Target, an acyl carrier protein from Sulfuricurvum sp.: MTKQDLITEIEDILQVDEGSLNEETALASLEDWDSLAFISIIALFDKKLSKKVSLDELKQCQSVGDIIALSGI

Starting binder, a nanobody (VHH): EVQLVESGGGLVQPGGSLRLSCAASGSTISDFINAWYRQAPGKGRELVAGITLQGLPVYADSVKGRFTISRDNAKNTLYLQMNSLRPEDTAVYYCAFIRLGGRRLPRAHYWGQGTLVTVSS

Folding the sequences together gives this model.
Amino acid sequence: MTKQDLITEIEDILQVDEGSLNEETALASLEDWDSLAFISIIALFDKKLSKKVSLDELKQCQSVGDIIALSGI
Amino acid sequence: EVQLVESGGGLVQPGGSLRLSCAASGSTISDFINAWYRQAPGKGRELVAGITLQGLPVYADSVKGRFTISRDNAKNTLYLQMNSLRPEDTAVYYCAFIRLGGRRLPRAHYWGQGTLVTVSS
């Protein structure tokens, strides 16, 4: 899985248009950055990356790039 | 058509235990991410525990080691076992079923009406 593939999956979870996010995008600007997104991203990391991420780690993220950094890609 | 009904809330002393149930109808529990959320007075709703589609349990750090999420696919029911309860666990607890969107089906989420848990000091 590439960084772009991960961004595309995050776009689907957050219900935003394809290509609308980049690593600099502020998560606070996104309407659907909430606890539903958190569990969805945890499920994505477990399924696609075999990687566990905690809720607290996601809550500390401020940008899409922070989420990508948690993935280790 | 999807209906979630929580039960098992109540008043308990610190250190006590409660078991919450969320009975589902109109859907199959294993087709969703299943979760428990809570909302304390004057605060936002926060995720407490969840089960991914692959069956991986997830917990908030504040409840790890004290709470256990589980499900019974035959009874179509989600559970939350809460042990070593603290006053800060006081909240309305909601179950939620979440489907990630994709090409075949749009994203969906369903909530129950909530069950109150009060831990009095």
């Amino acid at each position: 899985m590439t960084k772009q593939d991960l961004i595309t999956e995050i776009e689907d979870i957050l219900q935003v248009d394809e290509g609308s996010l980049n690593e600099e995008t502020a998560l606070a600007s996104l309407e659907d950055w909430d606890s539903l997104a958190f569990i969805s991203i945890i499920a994505l990391f477990d399924k696609k990356l075999s990687k566990k991420v905690s809720l607290d780690e996601l809550k500390q993220c401020q940008s899409v790039g922070d989420i990508i950094a948690l993935s280790g890609i | 058509e999807v209906q979630l009904v929580e039960s098992g809330g109540g008043l308990v002393q610190p250190g006590g235990s409660l078991r919450l149930s969320c009975a589902a109808s109109g859907s199959t529990i294993s087709d969703f991410i299943n979760a428990w959320y809570r909302q304390a007075p004057g605060k936002g709703r926060e995720l407490v525990a969840g089960i991914t589609l692959q069956g991986l349990p997830v917990y908030a750090d504040s409840v790890k080691g004290r709470f256990t999420i589980s499900r019974d696919n035959a009874k179509n029911t989600l559970y939350l076992q809460m042990n070593s309860l603290r006053p800060e666990d006081t909240a309305v607890y909601y179950c939620a079923f979440i489907r990630l969107g994709g090409r075949r089906l749009p994203r969906a989420h369903y909530w129950g009406q909530g069950t109150l848990v009060t831990v009095s000091s």

The site is largely helical. Hydrophobic target residues L36, I39, I42, A43 and L55 lie among polar ones such as S35, S40, D46 and K47, and the binder meets them with all three CDRs and part of its framework. Numbering is sequential along each chain and follows no antibody scheme. All structures and outcomes are computed, and none has been tested experimentally. Each variant is compared with the template, the best design up to that point.

## Variant 1: Q54R

Binder Q54, in CDR2, rests against target K47. In the predictions, Q54R appears to boost binding greatly. Arginine keeps that contact and hydrogen-bonds to target S50 and the D46 backbone, while binder T52 gains a hydrogen bond to D46. A longer hydrogen-bond donor probably suits this polar edge. The edit enters the template.

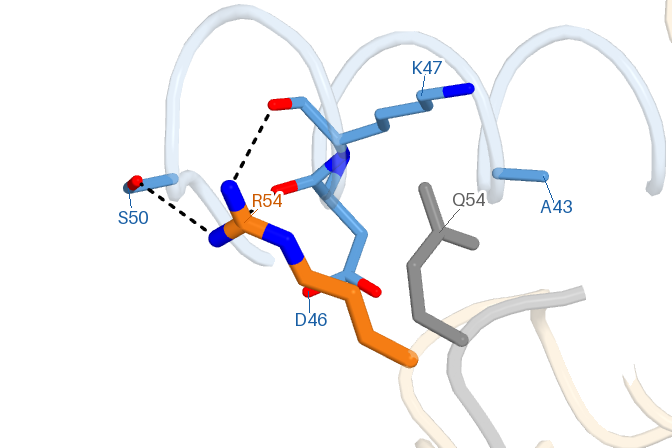
Q54R beside target D46, K47 and S50, with the old side chain gray, the new one orange and target residues blue. Here and below, any dashes link polar atoms that lie close in one sampled model; the text follows the consensus of the predictions, so the two can differ.

## Variant 2: R107N

Binder R107, in CDR3, touches target Q15 and L36 and forms salt bridges with D32 and D34. Consider R107N, which tends to worsen predicted binding. Asparagine retains Q15 and hydrogen-bonds to the target I13 backbone, but loses L36 and the salt bridges, probably for lack of reach and charge.

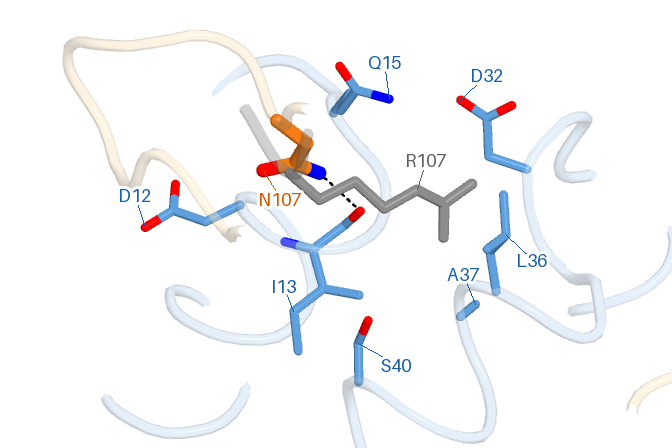
R107N with target I13, Q15, D32 and L36.

## Variant 3: V58I

Binder V58, in CDR2, sits against target I39, I42 and L55. Applied to this binder, V58I is predicted to be beneficial. Isoleucine meets the same residues, and its extra carbon plausibly fills this hydrophobic patch better. Binder R107 also gains contact with target I13. The template now carries Q54R and V58I.

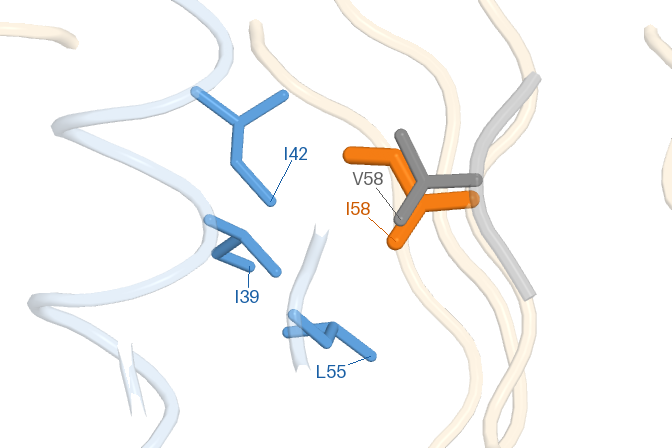
V58I with target I39, I42 and L55.

## Variant 4: I58R

Binder I58 covers target I39, I42 and L55. Assuming the binder acquires I58R, the complex is expected to be far less stable. No reliable binding arrangement emerges, so new contacts cannot be assigned. A long, charged side chain is presumably hard to accommodate on this nonpolar patch.

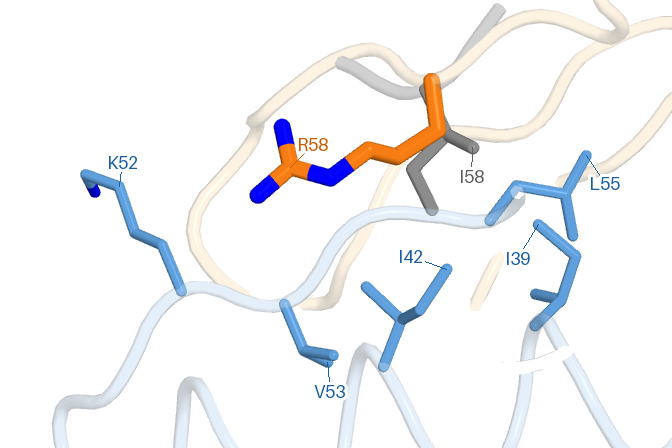
I58R with target I39, I42 and L55.

## Variant 5: L56F

Binder L56, in CDR2, lies against target D46 and K52. The L56F substitution reduces predicted affinity. Phenylalanine keeps K52 and reaches I42 but leaves D46, suggesting that the rigid ring fits less well than leucine.

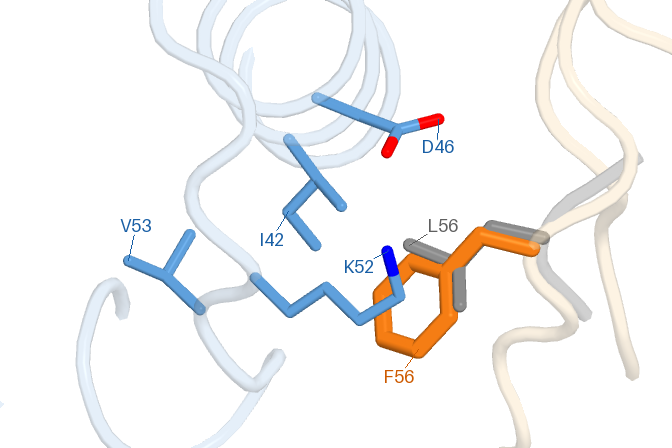
L56F with target I42, D46 and K52.

## Variant 6: I58M

This edit puts methionine where binder I58 meets target I39, I42 and L55. As modelled, I58M appears to compromise binding severely. Methionine touches the same residues, and binder R54 loses target K47. These contacts hardly explain so large a drop, though the patch may prefer a compact, beta-branched shape to a flexible chain.

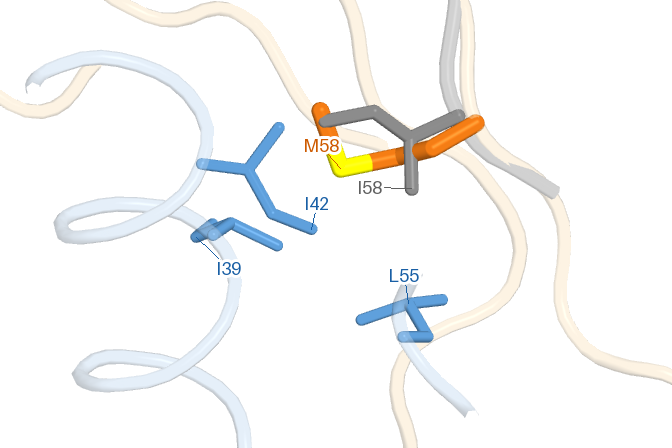
I58M with target I39, I42 and L55.

## Variant 7: L56Q

Glutamine replaces binder L56, which contacts target D46 and K52. L56Q tends to worsen predicted binding sharply. Only K52 remains in contact, and binder R54 loses target K47. Leucine probably works by covering the carbon portions of the two charged side chains, which a polar amide does poorly.

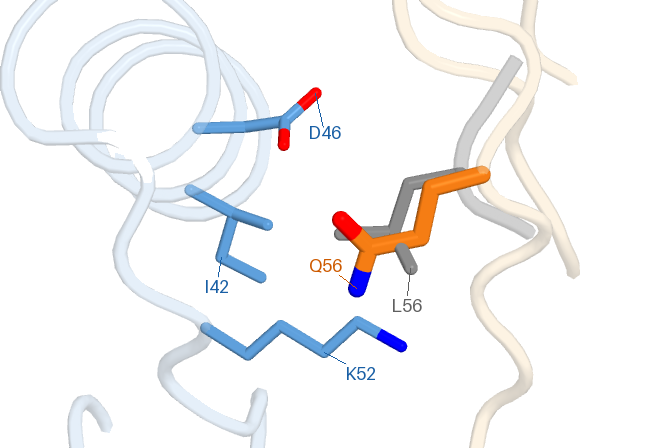
L56Q with target D46 and K52.

## Variant 8: I33Q

Binder I33, in CDR1, touches target I39, S40 and A43. On this template, I33Q is predicted to be highly detrimental. Glutamine keeps I39 and hydrogen-bonds to S40, but gives up A43, and binder L47 loses target I39. The hydrogen bond apparently cannot repay the lost hydrophobic packing.

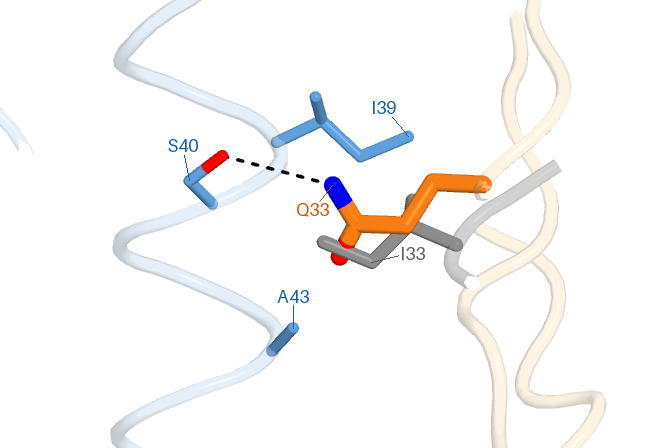
I33Q with target I39, S40 and A43.

## Variant 9: R54W

Binder R54 lies along target D46 and K47 and hydrogen-bonds to the D46 backbone. With R54W, the modelled complex becomes much less stable. Tryptophan touches both residues but lacks the hydrogen bond, so arginine's advantage probably rests on its polar tip more than its bulk.

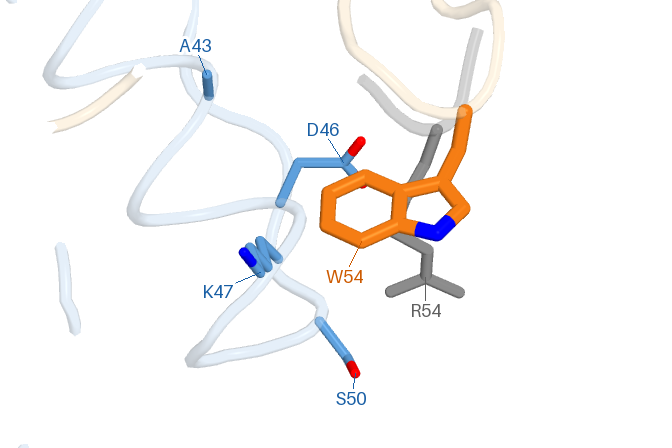
R54W with target D46, K47 and S50.

## Variant 10: L100Y

Binder L100, in CDR3, contacts target I13 and S40. The L100Y substitution lowers predicted affinity. Tyrosine keeps both and adds L44, while binder R107 trades target I13 for Q15. The ring may disturb its neighbour, but the contacts give no firm explanation.

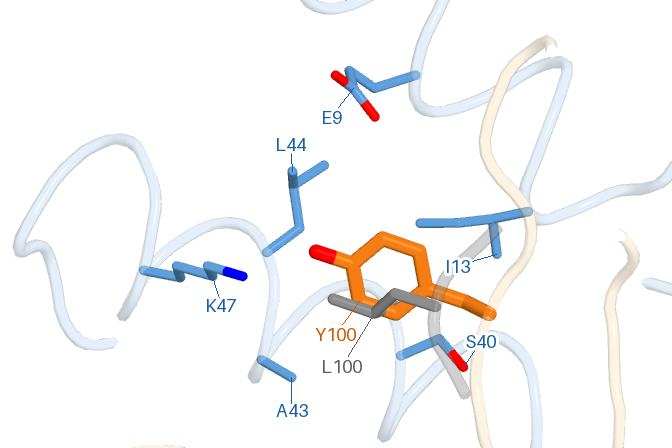
L100Y with target I13, S40 and L44.

## Variant 11: T52I

Binder T52, in CDR2, touches target A43 and hydrogen-bonds to D46. In the model, T52I appears to compromise binding. Isoleucine contacts I42, A43 and D46 but cannot make that hydrogen bond, and binder R54 no longer packs against D46. A small hydroxyl-bearing residue seems the better partner for this carboxylate.

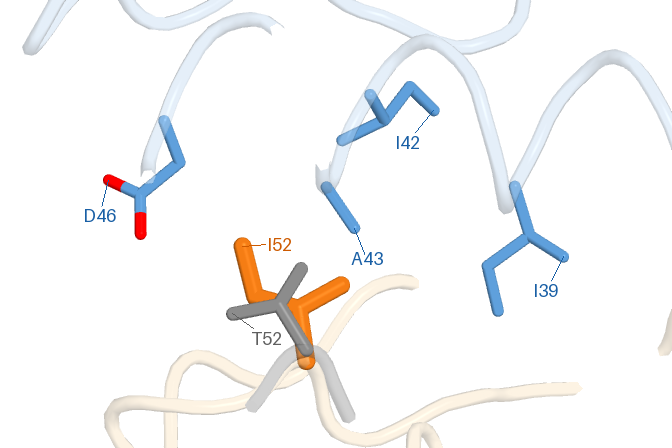
T52I with target I42, A43 and D46.

## Variant 12: L100R

Consider L100R, which places arginine where binder L100 meets target I13 and S40. It tends to worsen predicted binding. Arginine keeps both contacts and forms a salt bridge with target E9, but binder I33 loses S40 and A43, and binder Y37 loses its packing against L36. The new ion pair may come at the cost of fit elsewhere.

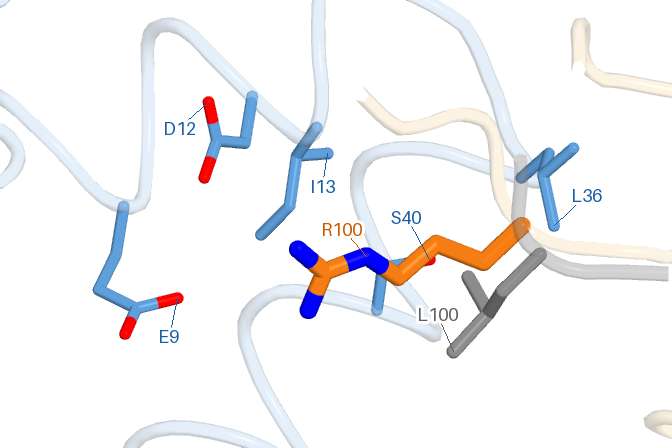
L100R with target E9, I13 and S40, the old binder being superposed on the new pose.

## Variant 13: L56N

Asparagine takes the place of binder L56, next to target D46 and K52. L56N is predicted to be strongly detrimental to binding. It hydrogen-bonds to D46 but loses K52, and binder I58 loses target L55. As with glutamine, an amide seems a poor substitute for nonpolar cover, even between charged neighbours.

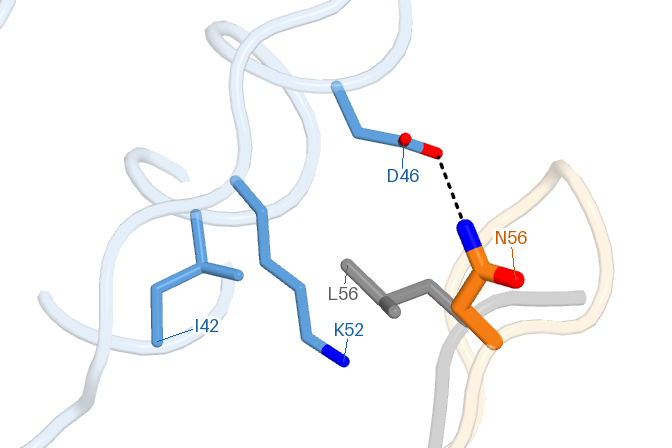
L56N with target D46 and K52.

## Variant 14: L100M

Here methionine replaces binder L100, which touches target I13 and S40. Should the binder acquire L100M, the complex is expected to be less stable. Methionine keeps S40 and reaches A43 and L44, but both it and binder R107 lose target I13. Together with the tyrosine and arginine results, this suggests that leucine's compact shape fits better than longer side chains.

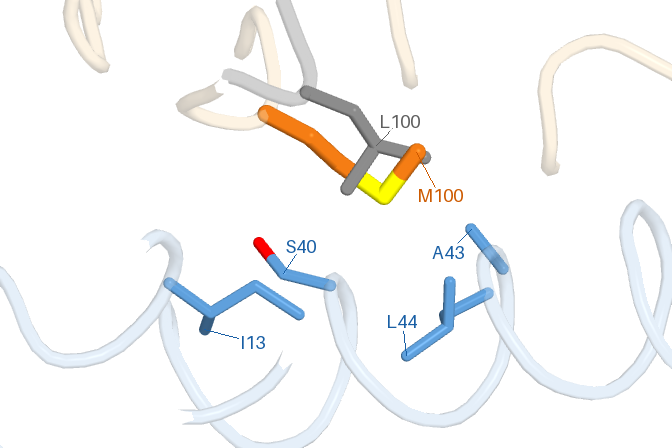
L100M with target I13, S40, A43 and L44.

## Variant 15: L53M

Binder L53, in CDR2, only grazes target A43 and K47. The L53M substitution greatly enhances predicted affinity. Methionine settles against both, and binder L47 gains contact with target S35. The longer, flexible chain probably closes a gap that leucine leaves open. The edit joins Q54R and V58I in the template.

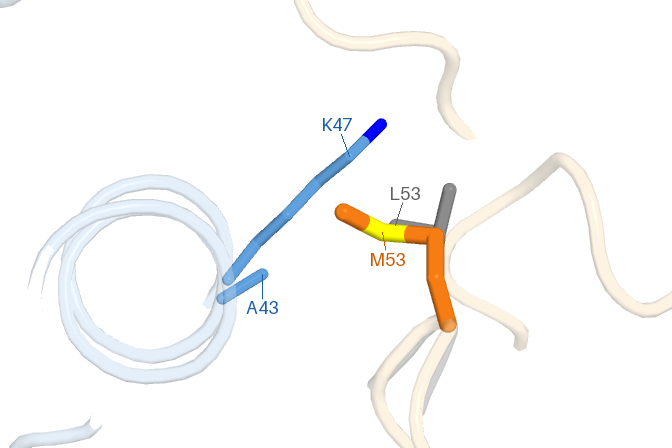
L53M with target A43 and K47.

## Variant 16: R107M

In the current template, binder R107 touches target I13 and hydrogen-bonds to S40. As computed, R107M appears to be roughly neutral. Methionine keeps I13 and drops the hydrogen bond. Arginine's earlier salt bridges are already absent in this template, so a long side chain reaching I13 may suffice. The template retains R107.

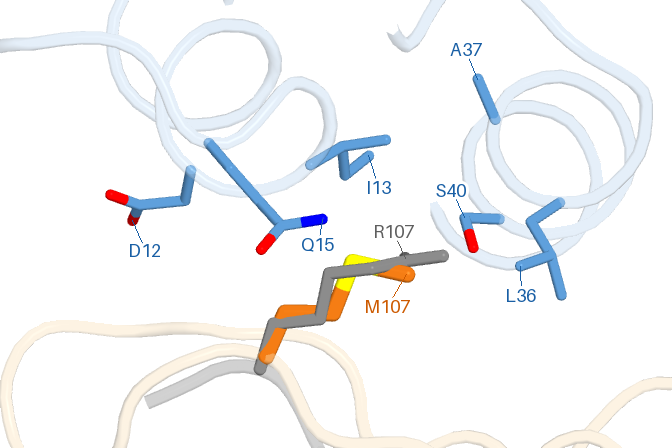
R107M with target I13 and S40.

## Final design

The best design carries L53M, Q54R and V58I, all in CDR2. Its interface is modelled with confidence, and it is predicted to bind far better than the starting nanobody.

Final sequence: EVQLVESGGGLVQPGGSLRLSCAASGSTISDFINAWYRQAPGKGRELVAGITMRGLPIYADSVKGRFTISRDNAKNTLYLQMNSLRPEDTAVYYCAFIRLGGRRLPRAHYWGQGTLVTVSS

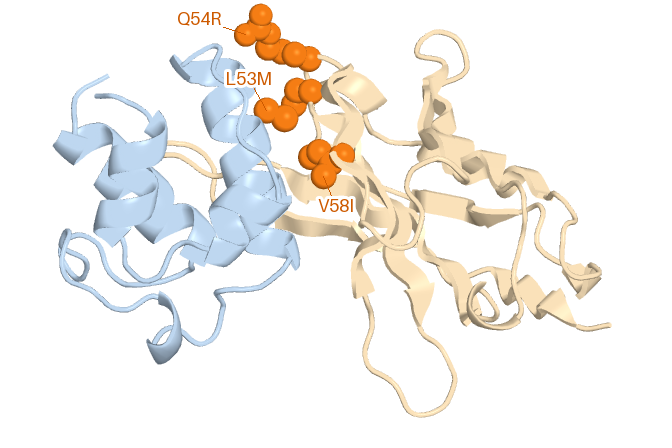
The final complex, with the target pale blue, the binder pale orange and the side chains that differ from the start as orange spheres.

The predictions favor well-fitted aliphatic side chains over the target's hydrophobic surface. Isoleucine suits binder position 58, against target I39, I42 and L55, and position 33, against I39, S40 and A43. Leucine suits position 56, beside D46 and K52, and position 100, beside I13 and S40. Methionine supplies useful reach at 53, toward A43 and K47. Binder Y37, L47, I98 and W111 complete the contact around target S35, L36 and I39, but were not varied.

Around target D46 and S50, the predictions favor hydrogen-bond donors, with threonine at binder position 52 and arginine at 54. Position 107 tolerates arginine or methionine, whereas asparagine fares worse on an earlier template.

The predictions disfavor amides at 33 and 56, arginine or methionine at 58, aromatic rings at 54, 56 and 100, longer chains at 100, and removal of the hydroxyl at 52. A new hydrogen bond or salt bridge is not expected to help this interface when it costs existing packing.